The starting design is a 118-residue nanobody modelled against a Crp/Fnr family transcriptional regulator from Marispirochaeta aestuarii.

Target sequence: MDCCLLKISSENLHRVLTMHPQVAVRTVEILSHRLRFSHELMRRLGSHPAENRSAWLLLRLGEKLGRPWEGKNLINAPVSREELTTMIGITTETASRIVSRFQKKGLIESGRGWIAIKDPEGLKKLAEDLFD

Starting nanobody: EVQLVESGGGLVQPGGSLRLSCAASDYTSSIYMTGWYRQAPGKGREFVAAITRRGNTLYADSVKGRFTISRDNSKNTVYLQMNSLRAEDTAVYYCAAEDTSPGGDDYWGQGTQVTVSS

The two are predicted to dock like this:
Amino acid sequence: MDCCLLKISSENLHRVLTMHPQVAVRTVEILSHRLRFSHELMRRLGSHPAENRSAWLLLRLGEKLGRPWEGKNLINAPVSREELTTMIGITTETASRIVSRFQKKGLIESGRGWIAIKDPEGLKKLAEDLFD
Amino acid sequence: EVQLVESGGGLVQPGGSLRLSCAASDYTSSIYMTGWYRQAPGKGREFVAAITRRGNTLYADSVKGRFTISRDNSKNTVYLQMNSLRAEDTAVYYCAAEDTSPGGDDYWGQGTQVTVSS
């Protein structure tokens, strides 16, 4: 699998955006979506337990990055585990404990480099505690 | 530090009912979820039901519609009402509480035997 990383200078980015307005529109759309997602996550970071925040994040990652696999919703786990530790502000040990607890309840399965959602309704119930 | 004591197990005929109780000896604000797991002979421990501090409930598919988990905050006790019992429900039932504190672990009771037999 090939990975291609693109770098663009500020000057070249400006040139591309002014010459190709449709690229600028799409860039604004992408940035707006990411900003709204970040704002939603910040709003939910209050005093709620890490388990509730993790359930919410897994559901959102499943919506955006998930794909069907063996009757489950598979998430690219390197991104999802990094998102758990980084976006919720927990240690790697805490993230592993939360994943283990969710696995024991049949909410998810996980392995090296992946997480799959088995019971989205159960995760939704845990995420709903954030709204009260 | 939290001690969990299960009670209410026993022998019952198929189609019968039992109510399990899980009394906590102490309460801490770090206990978010309390629930039940069961282990049949020769099998691994499997999830049955759980209730959050806020009252949301989770159930394993195999028990939905037959079992109900509830909590009495005045008695620090969680209950599992088991109706329409079947032979496959025979197991040792364990109460467990999840500690969200840093470095916290799960607390487990000693288990109570439920036997469904003619």
């Amino acid at each position: 699998m090939d990975c291609c990383l693109l770098k663009i200078s500020s000057e070249n980015l400006h040139r591309v955006l002014t010459m190709h307005p449709q690229v600028a529109v799409r860039t604004v759309e992408i940035l707006s979506h990411r900003l709204r997602f970040s704002h939603e996550l910040m709003r939910r970071l209050g005093s709620h337990p890490a388990e509730n925040r993790s359930a919410w994040l897994l559901l959102r990652l499943g919506e955006k990055l998930g794909r069907p696999w063996e009757g489950k919703n598979l998430i690219n786990a390197p991104v999802s585990r990094e998102e758990l530790t980084t976006m919720i502000g927990i240690t790697t040990e805490t993230a592993s404990r939360i994943v283990s607890r969710f696995q024991k309840k049949g909410l998810i399965e996980s392995g090296r480099g992946w997480i799959a959602i088995k019971d989205p309704e159960g995760l939704k119930k845990l995420a709903e505690d954030l709204f009260d | 530090e939290v001690q969990l004591v299960e009670s209410g197990g026993g022998l019952v005929q198929p189609g019968g009912s039992l109510r399990l109780s899980c009394a906590a000896s102490d309460y801490t604000s770090s206990i978010y979820m309390t629930g039940w797991y069961r282990q049949a002979p020769g099998k691994g421990r499997e999830f049955v039901a759980a209730i959050t501090r806020r009252g949301n409930t989770l159930y394993a598919d195999s028990v939905k519609g037959r079992f109900t988990i509830s909590r009495d905050n005045s008695k620090n006790t969680v209950y599992l009402q088991m109706n329409s019992l079947r032979a496959e429900d025979t197991a040792v039932y364990y109460c467990a509480a999840e500690d969200t504190s840093p470095g916290g672990d799960d607390y487990w009771g000693q288990g109570t035997q439920v036997t469904v037999s003619s």

Residues are numbered sequentially along each chain, not by an antibody scheme. All structures and binding effects here are computed, and only experiments could confirm them.

In CDR1, Y32 lies against target P49, N52 and D129, while M33 and framework F47 rest on target K105. CDR2 meets the target's C-terminal stretch, from G122 to D132. In CDR3, E98 forms a salt bridge with target K105, and D106 forms another with target R101. Each variant is compared with the template, the best design so far, and every substitution is in the nanobody.

Q: What does N56→E/D106→Q do to the starting design?

A: It is predicted to be strongly deleterious, with no reliable pose. N56 had hydrogen-bonded to target D129 and the K125 backbone. Glutamate may be repelled by D129, and glutamine cannot keep D106's salt bridge to target R101.

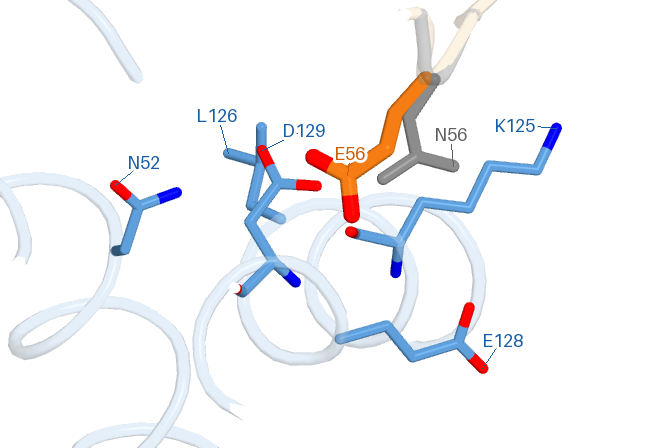
N56→E overlaid on the template's pose near target K125 and D129, with the old side chain gray, the new one orange and target residues blue. Throughout, dashed lines are the polar contacts of just the one model drawn; a bond that most other predictions lack is treated as absent in the text.

Q: How does E98→L/D99→L, in CDR3, fare?

A: The predicted effect is negative, and the nanobody cannot be placed confidently. Leucine cannot replace E98's salt bridge to target K105. D99 bonded to target R97 and R101 through its backbone, but two hydrocarbon side chains probably suit this basic patch poorly.

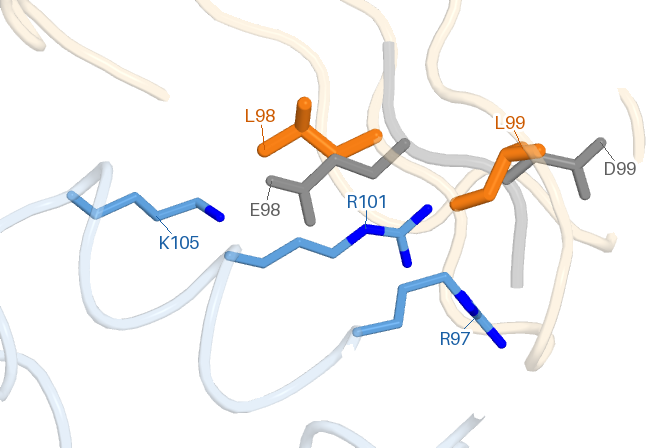
E98→L/D99→L overlaid on the template's pose beside target R97, R101 and K105.

Q: What about L58→R/D105→I, spanning CDR2 and CDR3?

A: This is computed to be highly unfavorable, again without a dependable pose. L58 packed against target G122 and K125, where arginine would bring positive charge near a lysine. D105 only grazed target R101, though its charge may have mattered too.

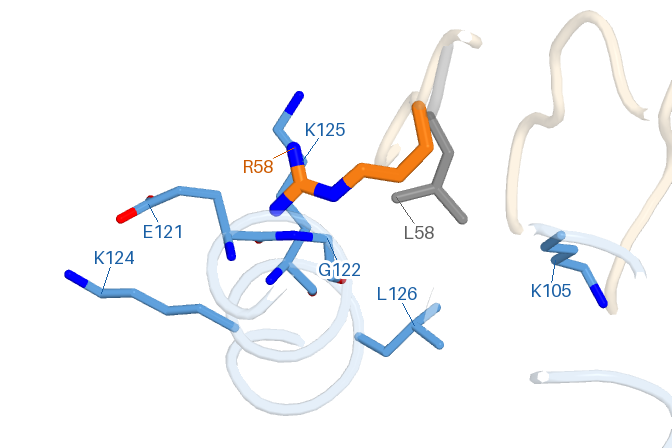
L58→R overlaid on the template's pose near target G122, K125 and L126.

Q: What follows from R54→S/D99→Y/S101→A?

A: The combination is predicted to be neutral, so the template stays. Serine gives up R54's contacts with target D129 and D132, and Y32 and N56 lose their hydrogen bonds to D129. Meanwhile, A101 packs on target T94 and makes a backbone bond to target E51, and Y99 keeps a backbone bond to target R101. Gains and losses may cancel.

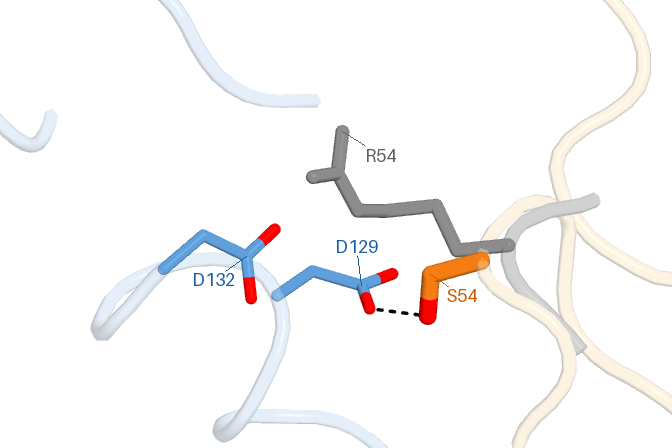
R54→S beside target D129 and D132.

Q: How does T34→M/P102→E, in CDR1 and CDR3, compare?

A: It is predicted to be beneficial and becomes the template. P102 had no lasting target contact, whereas glutamate hydrogen-bonds to target T91 and T94, whose hydroxyls suit a carboxylate. That is the likelier explanation, although M34, which stays off the target, could act indirectly.

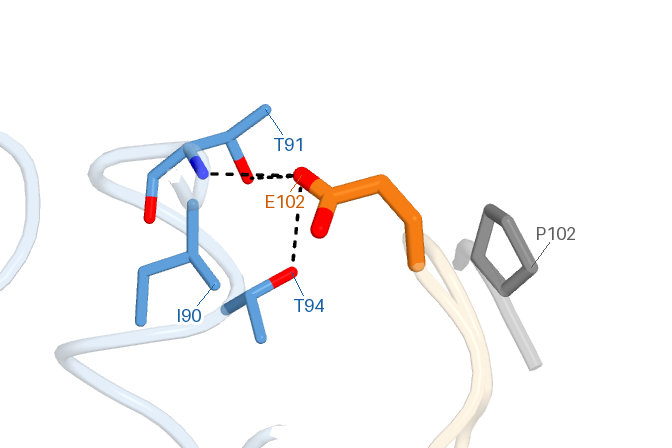
P102→E beside target I90, T91 and T94.

Q: On this template, what does D99→S/T100→Y do?

A: The predicted effect is positive, and both substitutions are carried forward. S99 keeps the backbone bond to target R101, and Y100 packs on target P49 and E51 as threonine did, perhaps more broadly. Framework Y37 gains a hydrogen bond to target K105, and binder S101 gains one to target E51, so small shifts elsewhere may contribute.

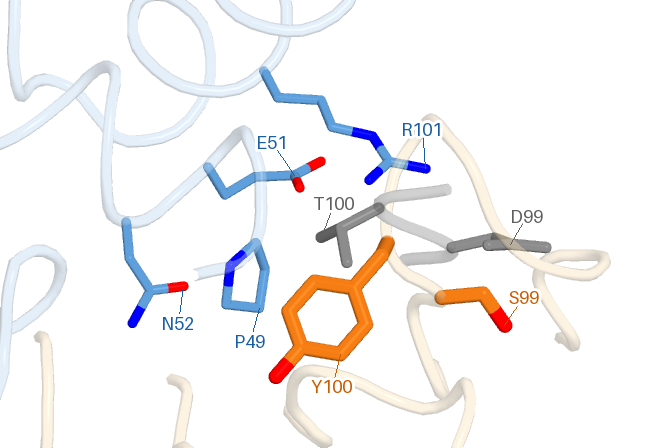
D99→S/T100→Y near target P49, E51 and R101.

Q: And Y100→S/D105→T, both in CDR3?

A: The pair is computed to be unfavorable. Serine only brushes target E51, where tyrosine lay against P49 and E51, and T105 makes little contact. Y37 also loses its bond to target K105. In this setting, nothing appears to make up for the lost packing.

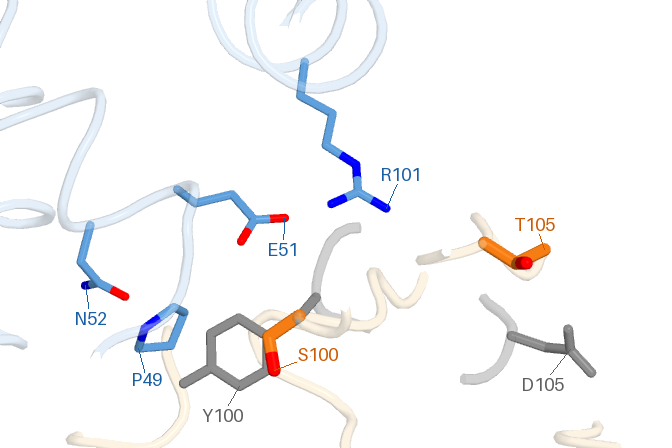
Y100→S/D105→T near target P49, E51 and R101.

Q: What happens with M34→T/E102→P/D105→P?

A: The predicted effect is strongly negative. In this template E102 packs on target A50 and T94, and proline retains only T94. Neither position 34 nor 105 has steady target contact, but two prolines may distort CDR3, consistent with Y100 slipping off target E51.

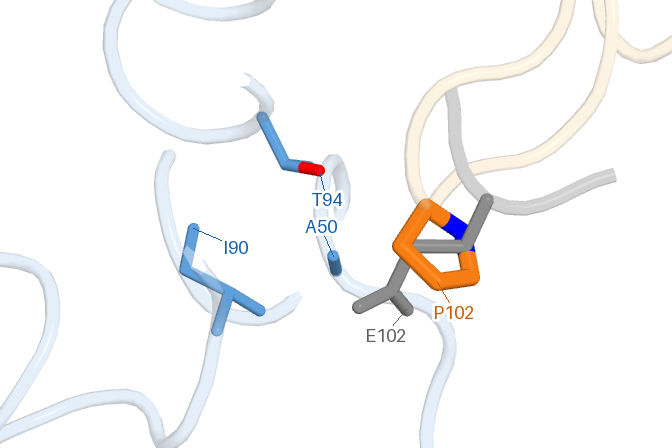
E102→P beside target A50, I90 and T94.

Q: What is the effect of L58→V/S101→G?

A: It is predicted to be deleterious. The shorter valine only skims the surface where leucine packed on target G122 and L126. Glycine makes backbone bonds to target E51 and R97 but lacks the hydroxyl with which serine bonded to target E51 and R101. Either loss could be responsible.

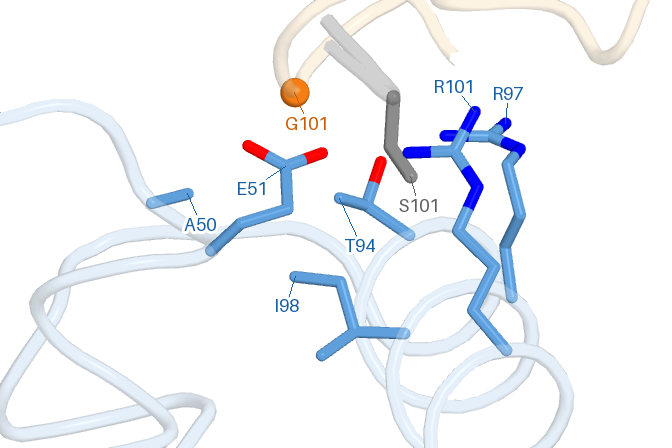
S101→G near target E51, R97 and R101.

Q: How does E98→S/Y100→V fare?

A: It is computed to be very unfavorable, and no convincing pose emerges. Serine cannot form E98's salt bridge with target K105, and valine offers less surface than tyrosine to target P49 and E51. Removing both supports may unseat CDR3.

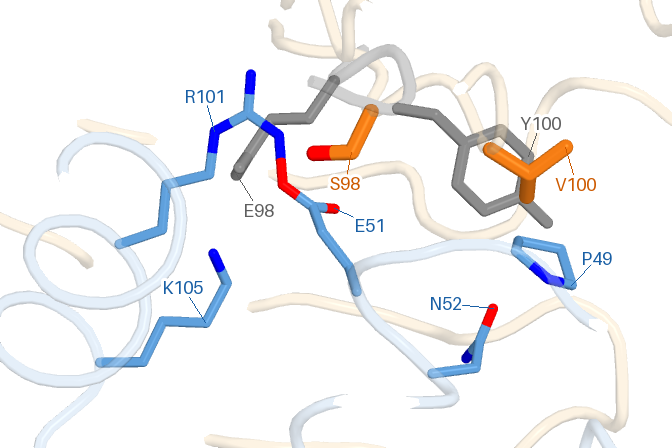
E98→S/Y100→V overlaid on the template's pose near target P49, E51 and K105.

Q: What about Y32→W/T57→L/D106→G, one substitution in each CDR?

A: The predicted effect is negative. Tryptophan keeps Y32's packing on target E51 and adds target L126, while L57 preserves the backbone bond to target K125. Glycine, however, removes D106's salt bridge to target R101, a loss that may outweigh the added packing.

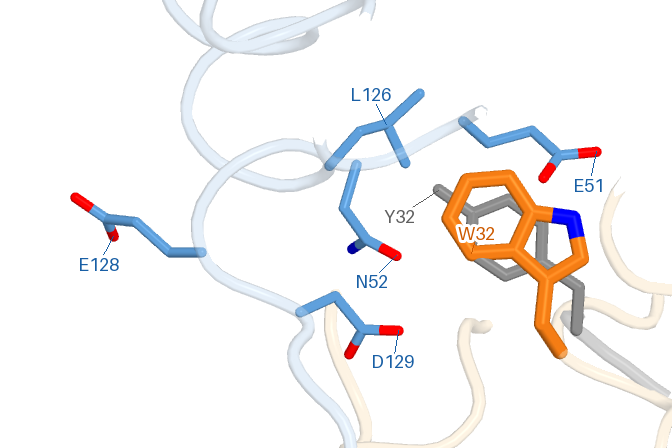
Y32→W near target E51, L126 and D129.

Q: What does N56→R/S99→D bring?

A: This variant is predicted to be severely deleterious. Arginine keeps N56's packing on target K125, reaches E128 and forms a salt bridge with D132, while D99 retains the backbone bond to target R101. Yet Y32 and S101 both lose hold of target E51, suggesting that the long side chain shifts the nanobody.

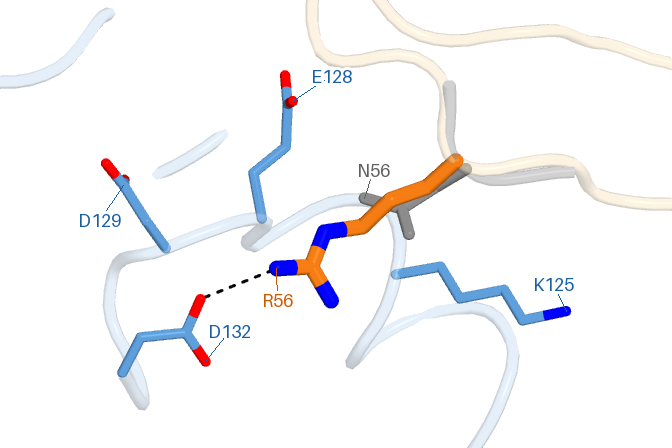
N56→R beside target K125, E128, D129 and D132.

Q: How does Y32→R/R54→L/E98→Q compare?

A: It is computed to be strongly unfavorable, leaving the pose uncertain. Y32 had packed on target E51 and R54 on target D129, while E98 paired with target K105. Glutamine has glutamate's shape without its charge, which may matter, but the three effects cannot be separated.

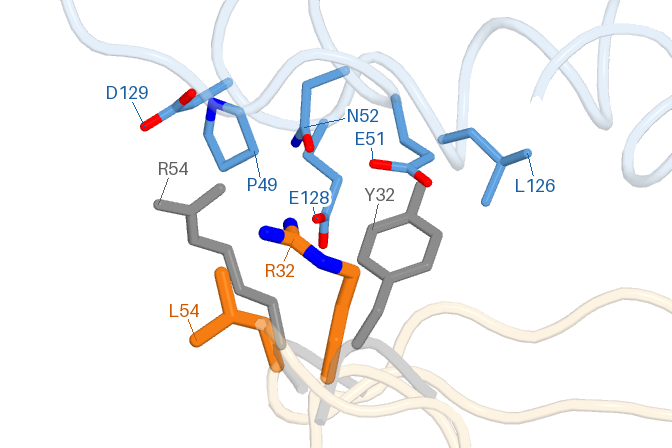
Y32→R/R54→L overlaid on the template's pose near target E51 and D129.

Q: What comes of N56→A/S99→D/Y100→S?

A: The set is computed to be favorable and becomes the template. Alanine packs on target D129, where asparagine had leaned on K125. Y32 gains packing on target P49 and D129 and regains its hydrogen bond to D129. D99 keeps the backbone bond, and S100 touches the target only lightly. Since the latter two substitutions each appeared in losing variants, alanine may be what lets Y32 settle, though it was not tested alone.

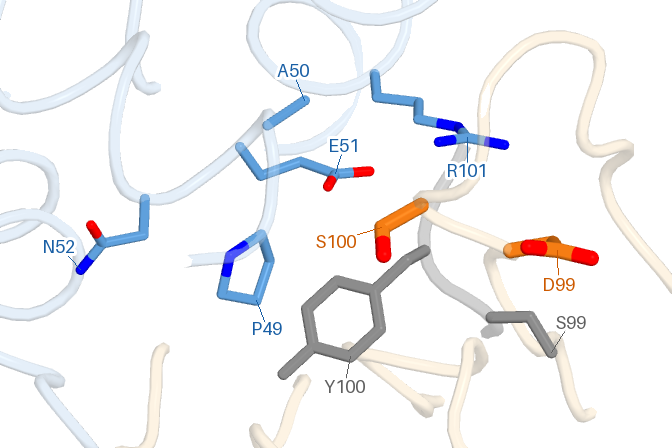
S99→D/Y100→S near target P49, E51 and R101.

Q: From there, what does E98→D/E102→S do?

A: The predicted effect is sharply negative. Aspartate retains the salt bridge to target K105, but serine loses all of E102's hydrogen bonds to target T91 and T94. This points to the need for reach at position 102, without ruling out a cost from shortening residue 98.

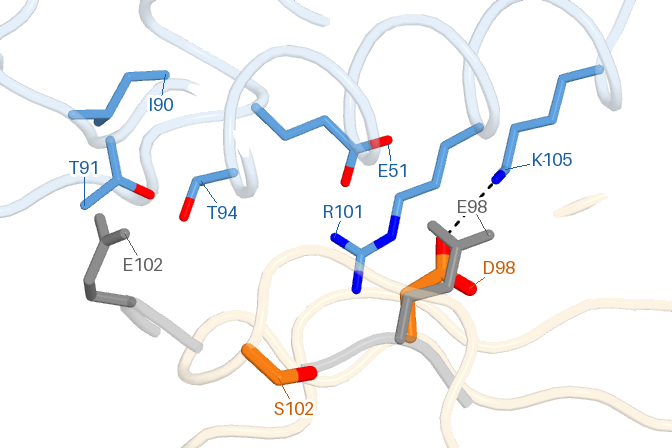
E98→D/E102→S near target T91, T94 and K105.

Q: How does A56→R/S100→Y/D105→P fare?

A: It is predicted to be highly deleterious. R56 forms a salt bridge with target D129, Y100 packs on target P49 and E51, and P105 barely meets the target. However, Y32 loses its packing on P49 and E51, and M33 leaves target L126. As before, arginine at 56 may displace CDR1, though proline could share responsibility.

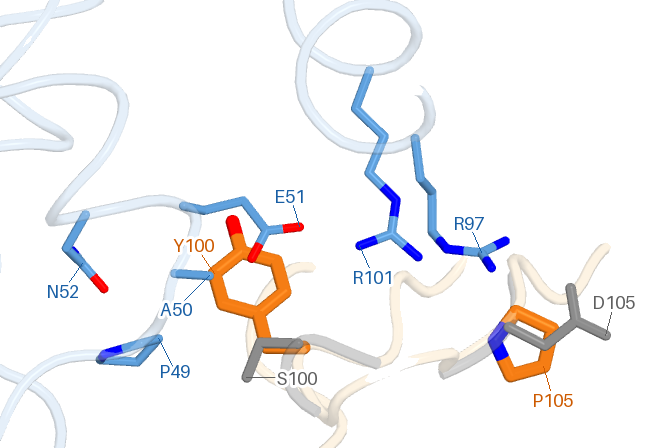
S100→Y/D105→P near target P49, E51, R97 and R101.

The best design overall carries T34→M/N56→A/T100→S/P102→E. Its predicted binding is far better than that of the start, and its modelled interface is moderately confident.

Final nanobody: EVQLVESGGGLVQPGGSLRLSCAASDYTSSIYMMGWYRQAPGKGREFVAAITRRGATLYADSVKGRFTISRDNSKNTVYLQMNSLRAEDTAVYYCAAEDSSEGGDDYWGQGTQVTVSS

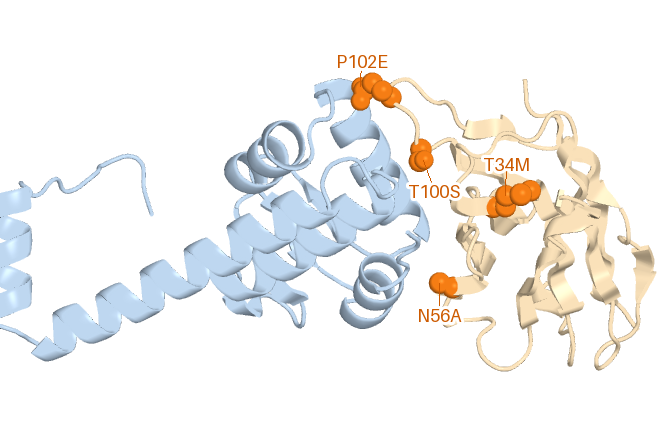
The whole final complex, with the target pale blue, the nanobody pale orange and side chains that differ from the start as orange spheres.

For this target, the predictions favor acidic side chains in CDR3: E98 against target K105, D106 against target R101, and E102 reaching target T91 and T94. Around target D129, they favor tyrosine at binder position 32 and a small alanine at 56, with T52 and R54 adding contacts. L58 supplies nonpolar packing on target L107, G122 and L126, and M33 and F47 rest on target K105. Binder positions 57 and 99 bond through their backbones, while the preferred size at 100 seems to depend on the other substitutions.

Because substitutions came in groups, the cautions are inferences. The predictions argue against removing the charge at 98 or 106, shortening E102, replacing L58 with valine or arginine, and placing proline at 105. They also disfavor a long, charged residue at 56, even when it makes a new salt bridge.